# Mutating a nanobody against a poxvirus eIF2α-like PKR inhibitor

Target, the eIF2α-like PKR inhibitor of Chordopoxvirinae: MSRKSDLAFCYVFPEIDELTKGIVILKNGELYVKLIDYGLDGFIVDYWNVNQERFEKIRKKLVGKVIKVKVIRTDKVKGYIDVRKVTSI

Starting nanobody: EVQLVESGGGVVQPGGSLRLSCAASGFTVSDYTMYWYRQAAGIERELIARINDDGIILYVDSVKGRFTISRDNSENTMYLQMNSLRAEDTGLYYCAKAVGKEPGRVDRIWGQGTLVTVSS

This is the structural model for those sequences.
């Protein structure tokens, strides 16, 4: 057992199709959202088709902002979460 | 079966060049978003470059202007041309294939990696 605090707060994953909020971060060259209610990072899938210039503008606009996202896939073994940005009113 | 095999890694002096290859089998490279990542000791795997099925390319800031991603459909191979190499470019280089239309972290298929060492 490494540390008591790590074990006292079991990691709870969001459910598929759940709507939730997070703060956009740049992590290892990619856009993620740090999910406020979970303390886990979700990979933002929306920007796979944007060019270099467009990606830089999106990064500058969004990093540090709170956005709403939909959870679309999870892998609890690897700890991965994929999310889509919610753009509807 | 889907397979990705990286090659072309090696030892090179600072300022040198290397060309990495990602040979694919079981799918056509131009039909999917493809990626290059690297992993240096003590840090998480980081994105270097990607090319989507429409040929739209993205590079991270640390390699922009020095590295070039490309693909050759006749060889079913993706490449990474690395110029002006620096010590911080040292690491294990992976190619990866997206699965599906909304490529995410969960469904990605990875190669085994090829080692690049930049030292004198």
């Amino acid at each position: 057992m490494s540390r008591k605090s790590d074990l006292a707060f079991c990691y709870v994953f969001p459910e598929i199709d759940e709507l939730t909020k997070g703060i956009v971060i740049l992590k290892n060259g990619e856009l993620y959202v740090k999910l406020i209610d979970y303390g886990l990072d979700g990979f933002i899938v929306d920007y796979w088709n944007v060019n270099q210039e467009r990606f830089e503008k999106i990064r500058k606009k969004l990093v540090g902002k709170v956005i709403k996202v939909k959870v679309i896939r999870t892998d609890k073994v690897k700890g991965y979460i994929d999310v889509r940005k919610v753009t509807s009113i | 079966e889907v397979q990705l095999v990286e090659s072309g890694g090696g030892v090179v002096q600072p300022g040198g060049s290397l060309r990495l290859s990602c040979a694919a089998s079981g799918f056509t490279v131009s039909d999917y978003t493809m990626y290059w990542y690297r992993q240096a000791a003590g840090i998480e795997r980081e994105l270097i470059a990607r090319i989507n099925d429409d040929g739209i390319i993205l590079y991270v800031d640390s390699v922009k202007g020095r590295f070039t991603i490309s693909r050759d459909n006749s060889e079913n191979t993706m490449y990474l041309q690395m110029n002006s190499l620096r010590a911080e470019d040292t690491g294990l280089y992976y190619c990866a294939k997206a699965v599906g239309k909304e490529p995410g972290r969960v469904d990605r298929i990875w190669g085994q990696g090829t080692l690049v060492t930049v030292s004198s």

The site spanned the target's strands around Phe43, Tyr80 and Asp82, a loop bearing Trp48, and a helix bearing Gln52 and Phe55. The nanobody's CDR3 lay across the strands, CDR2 met the loop and helix, and the framework reached target Asn28 and Glu30. All structures and binding effects here were computed, not measured, and may be mistaken. Each mutant was compared with the template, the best design up to then.

## 1. V106Y

Val106 in CDR3 sat against target Arg73, Thr74, Asp75, Tyr80 and Asp82, its backbone hydrogen-bonded to Asp82. Predicted affinity fell with tyrosine. Only the contact with target Tyr80 survived, suggesting that the ring was too bulky for valine's place.

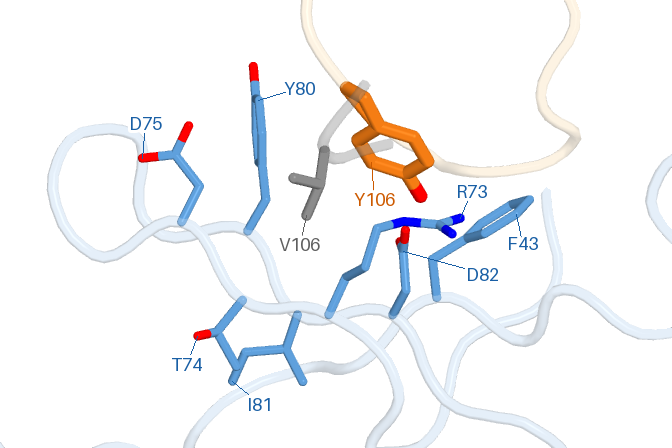
V106Y, with the old side chain gray, the new one orange, and target residues including Arg73, Tyr80 and Asp82 blue. Each close-up shows one of several predicted models, with close polar atoms joined by dashes; some don't hold up in repeat predictions, and the text doesn't count them.

## 2. R50K + N52V

Both CDR2 residues touched target Trp48, and Arg50 hydrogen-bonded to the target backbone at Tyr47, Trp48 and Val50. The mutant was far less likely to bind, by the model. No reliable pose emerged; lysine perhaps could not reproduce arginine's spread of hydrogen bonds, though either mutation could have been responsible.

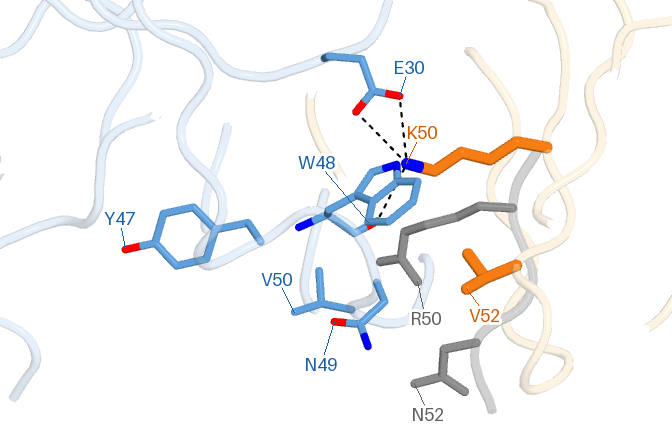
R50K + N52V near target Tyr47, Trp48 and Val50.

## 3. D107K + R108S

In CDR3, Asp107 formed a salt bridge with target Arg73, and Arg108 another with target Glu30. The predicted effect was strongly negative. The nanobody could not be placed with confidence, plausibly because one charge pair became repulsive and the other disappeared.

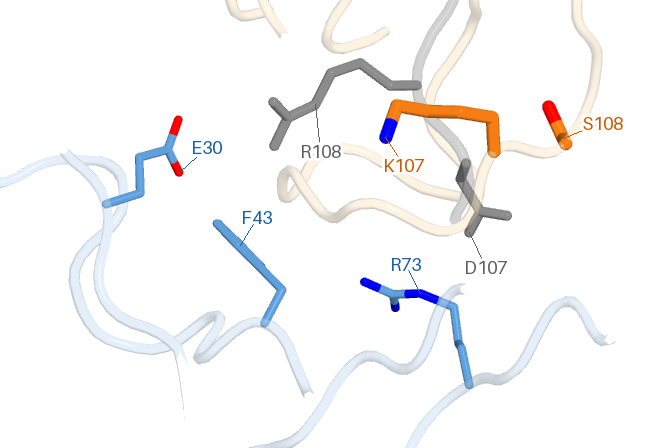
D107K + R108S with target Glu30 and Arg73.

## 4. R105I

Arg105 in CDR3 paired with target Glu30, hydrogen-bonded to target Tyr32 and lay against target Phe43 and Tyr80. Predicted affinity rose, and this mutant became the template. Isoleucine gave up both polar side-chain interactions but kept the aromatic contacts and a backbone bond to target Asp82, while binder Val106 traded target Asp75 for Ile81. A nonpolar side chain probably covered the rings without the cost of partly burying a charge.

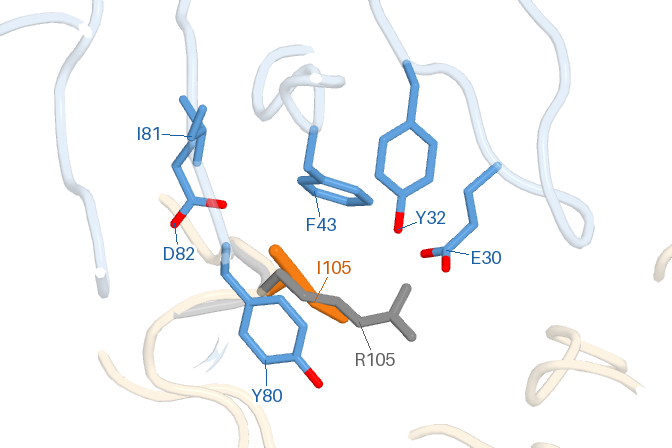
R105I among target Glu30, Tyr32, Phe43 and Tyr80.

## 5. V106Y

On the new template, binder Val106 touched target Arg73, Thr74, Tyr80, Ile81 and Asp82. Tyrosine was computed to be highly unfavorable. It reached target Arg73, Asp75 and Tyr80 but lost the backbone bond to Asp82, and binder Asp107 lost its salt bridge. The ring seemingly pushed this stretch out of position.

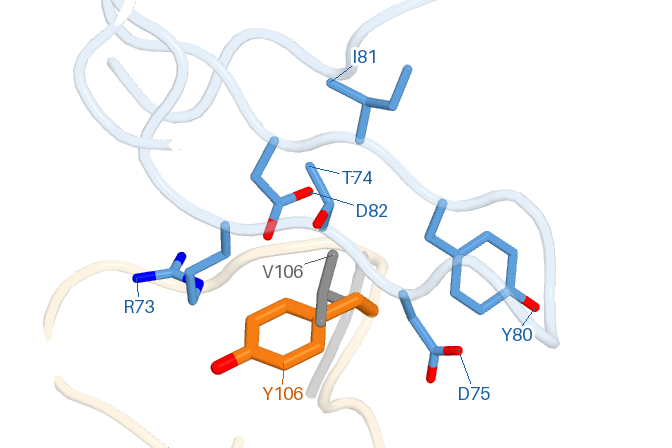
V106Y beside target Arg73, Asp75 and Tyr80.

## 6. K101P + I105R

Lys101 in CDR3 only grazed target Trp48, while binder Ile105 covered target Phe43 and Tyr80. The predicted effect was negative. Proline made no lasting contact, and arginine regained target Tyr32 but not the Glu30 salt bridge. This fitted a preference for isoleucine, although proline may have contributed.

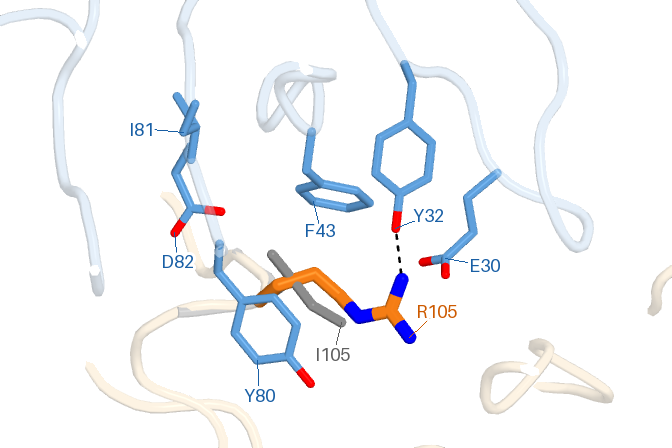
I105R with target Tyr32, Phe43 and Tyr80.

## 7. G104L + R108H

Gly104 in CDR3 brushed target Phe43, Val45, Arg73 and Asp82, and binder Arg108 paired with target Glu30. Predicted affinity fell sharply. Leucine pressed against target Val45, Ile72, Arg73 and Asp82, but binder Glu102 lost its backbone bond to target Arg73, and histidine found no steady partner. Crowding, the missing salt bridge or both probably outweighed the added packing.

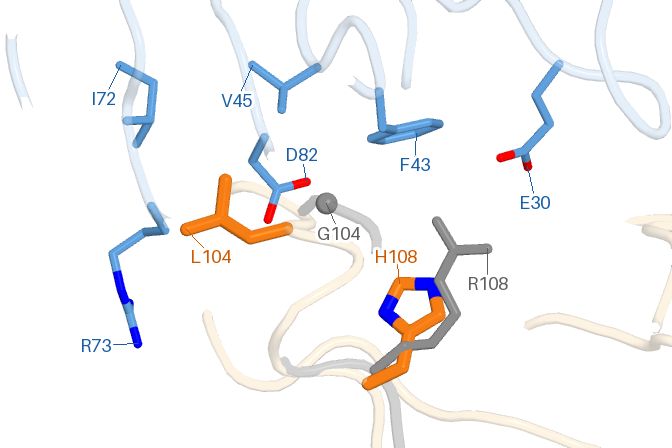
G104L + R108H near target Glu30, Val45 and Arg73.

## 8. K101L + V106W

Binder Lys101 lay at the edge of target Trp48, and binder Val106 nestled against the strands. By the model, this pair was much less likely to bind. Leucine gained a backbone bond to target Trp48, but tryptophan lost target Ile81 and Asp82, again suggesting too little room for a ring.

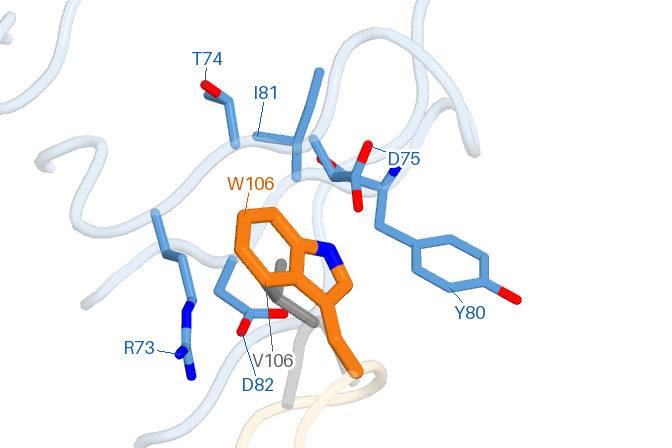
V106W with target Arg73, Tyr80 and Asp82.

## 9. P103Y

Pro103 in CDR3 rested on target Trp48. The mutation was computed to be unfavorable. Tyrosine kept that contact, while binder Glu102 lost target Val45 and other contacts formed elsewhere. These shifts did not clearly explain the result; proline's rigidity may have mattered.

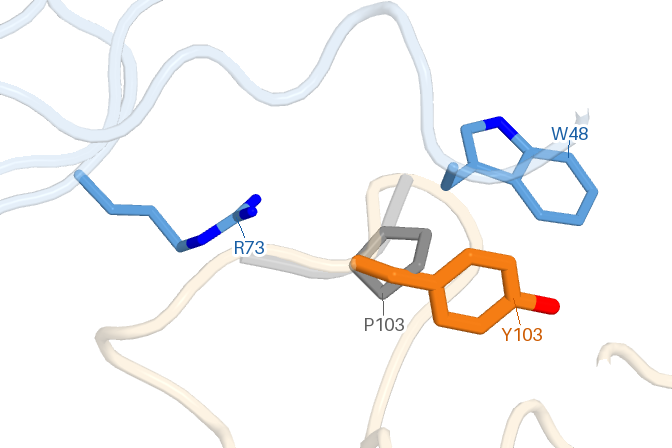
P103Y beside target Trp48 and Arg73.

## 10. K101P + V106Y

Binder Lys101 scarcely met target Trp48, whereas binder Val106 held its backbone against target Asp82. Predicted affinity fell steeply. Proline stayed peripheral, tyrosine lost target Ile81 and Asp82, and framework Tyr37 stopped packing against target Glu30. Tyrosine alone had done similar damage, so it was the likelier cause.

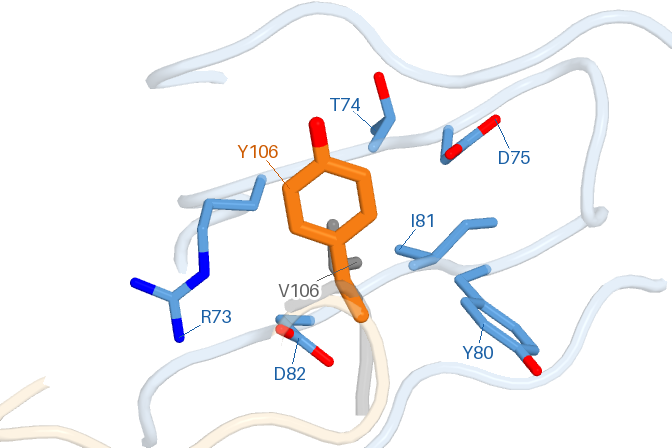
V106Y among target Arg73, Thr74, Asp75 and Tyr80.

## 11. I105L + V106L

Binder Ile105 and Val106 both touched target Tyr80 and made backbone bonds to target Asp82. Two leucines had a large negative predicted effect. The first kept target Phe43 and its backbone bond but lost Tyr80; the second retained only Tyr80. Hydrophobicity was apparently not enough, and β-branching may have helped hold this segment extended.

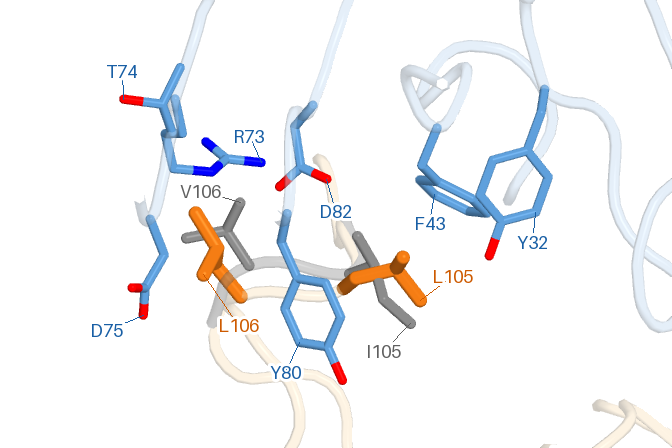
I105L + V106L with target Phe43, Tyr80 and Asp82.

## 12. N52D + E102S

Binder Asn52 touched target Trp48. Glu102 in CDR3 contacted target Val45, Ile72 and Arg73 and formed a salt bridge with target Arg84. The pair was computed to be strongly unfavorable. Without a trustworthy pose the cause stayed uncertain, though short, neutral serine could not have replaced that bridge.

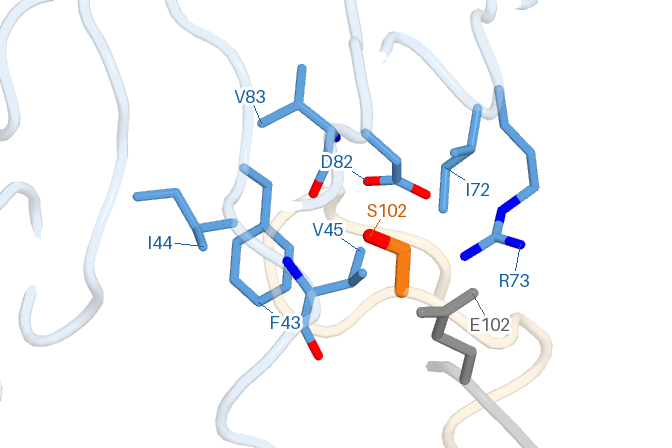
E102S laid onto the template's pose, near target Val45, Ile72 and Arg73.

## 13. L58Y + V99T

Leu58 in CDR2 leaned on target Phe55, and Val99 in CDR3 had no consistent target contact. The predicted effect was positive, and both mutations entered the template. Tyrosine touched target Gln52 and Phe55 and hydrogen-bonded to target Arg59, while threonine remained out of contact. Broader coverage of the helix was a plausible reason, but neither mutation was tested alone.

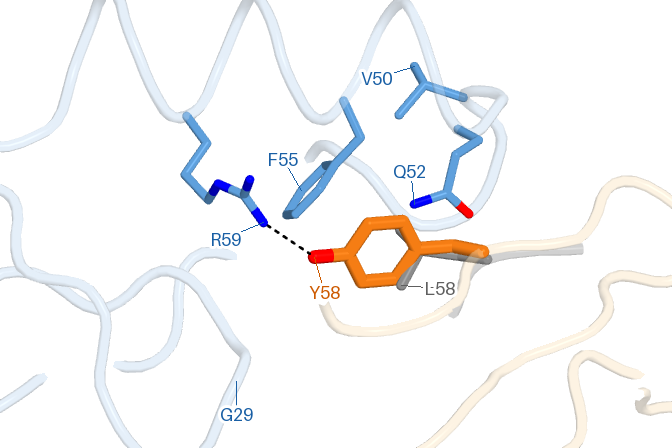
L58Y beside target Gln52, Phe55 and Arg59.

## 14. N52V + V106N

Binder Asn52 lay against target Trp48, and binder Val106 against target Arg73, Thr74 and Tyr80 through Asp82. The model made this mutant far less likely to bind. The new valine touched target Asn49 instead. The new asparagine kept the backbone bond to target Asp82 and added another hydrogen bond there, yet lost Thr74 and Ile81. That bond may not have compensated for poorer nonpolar packing, though N52V could also have hurt.

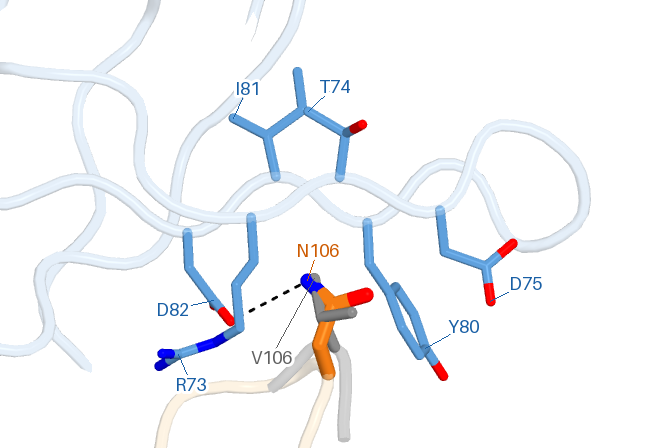
V106N with target Thr74, Ile81 and Asp82.

## 15. T33W + R50W

Thr33 in CDR1 skimmed target Trp48, and binder Arg50 bonded to the backbone of target Tyr47 and Trp48. Predicted affinity fell a long way. No dependable pose was found. Two indoles may have crowded the loop, and tryptophan offered fewer hydrogen-bond donors than arginine.

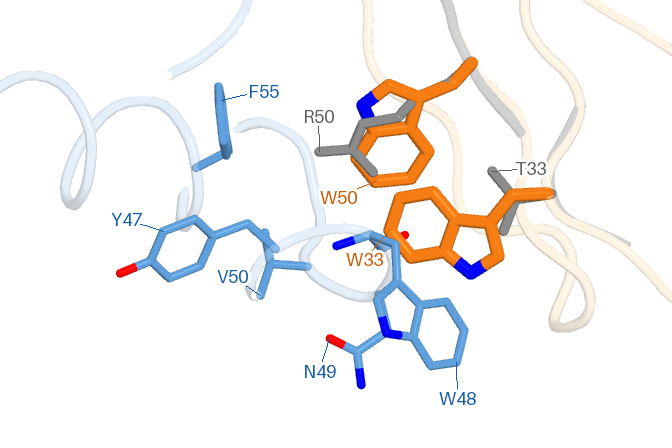
T33W + R50W laid onto the template's pose, near target Tyr47, Trp48 and Asn49.

## 16. T33M + Y58F

Binder Thr33 hardly reached target Trp48, while binder Tyr58 engaged target Gln52, Phe55 and Arg59. The combination was computed to be favorable and became the template. Methionine settled against target Trp48 and Asn49, as binder Arg50 and Asn52 gave up their packing against Trp48. Phenylalanine kept target Gln52 and Phe55 without the Arg59 bond, and framework Glu44 gained a salt bridge to target Lys27. The hydroxyl seemed dispensable, and flexible methionine may have suited the loop, but their contributions were not separated.

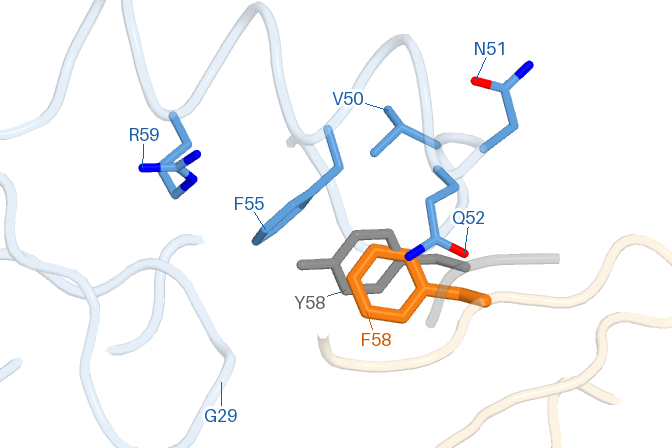
Y58F with target Gln52, Phe55 and Arg59.

## 17. F58L + V106Y

Binder Phe58 covered target Gln52 and Phe55, and binder Val106 still sat on the strands. The predicted effect was heavily negative. Leucine lost target Gln52, and tyrosine lost target Thr74, Ile81 and Asp82. Tyrosine's bulk could have sufficed, with reduced helix coverage possibly adding to the cost.

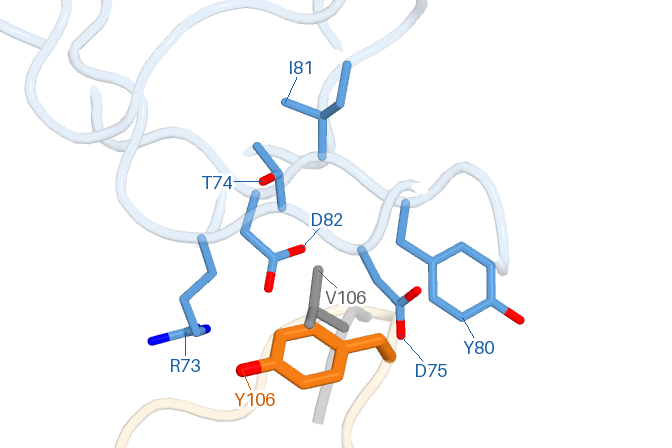
V106Y near target Arg73, Tyr80 and Asp82.

## The resulting design and what the predictions favor

Mutant 16 was the best overall, carrying T33M + L58F + V99T + R105I. It had a confidently modelled interface and was predicted to be far more likely to bind than the starting nanobody.

Final sequence: EVQLVESGGGVVQPGGSLRLSCAASGFTVSDYMMYWYRQAAGIERELIARINDDGIIFYVDSVKGRFTISRDNSENTMYLQMNSLRAEDTGLYYCAKATGKEPGIVDRIWGQGTLVTVSS

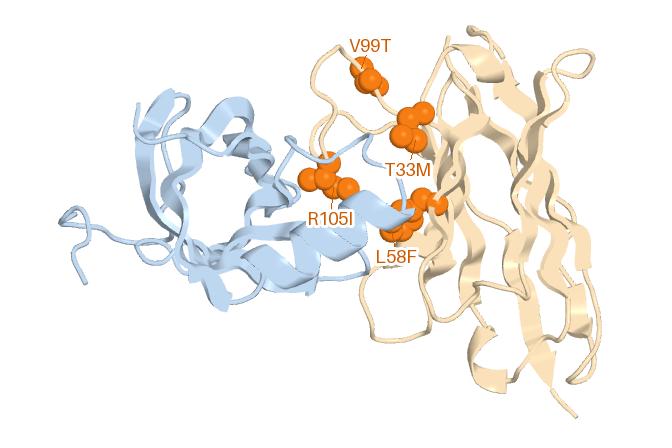
The final complex, with the target pale blue, the nanobody pale orange and the side chains that differ from the start as orange spheres.

The predictions favor a binder whose CDR3 presents compact, β-branched, nonpolar side chains to the target's strands: Ile105 over target Phe43 and Tyr80, with binder Val106 alongside and both backbones bonded to target Asp82. On the evidence of paired mutations, they also favor an aromatic ring at binder position 58 against the helix and methionine at 33 against target Trp48. With the same caveat, they favor keeping binder Arg50 for the target loop's backbone, and binder Glu102, Asp107 and Arg108 opposite target Arg84, Arg73 and Glu30, respectively.

The clearest thing to avoid, by the model, is tyrosine at binder position 106, where tryptophan, leucine and asparagine also fared badly in pairs. Tyrosine in place of binder Pro103 is disfavored too, as are the combinations that put leucine at 104 or tryptophans at 33 and 50.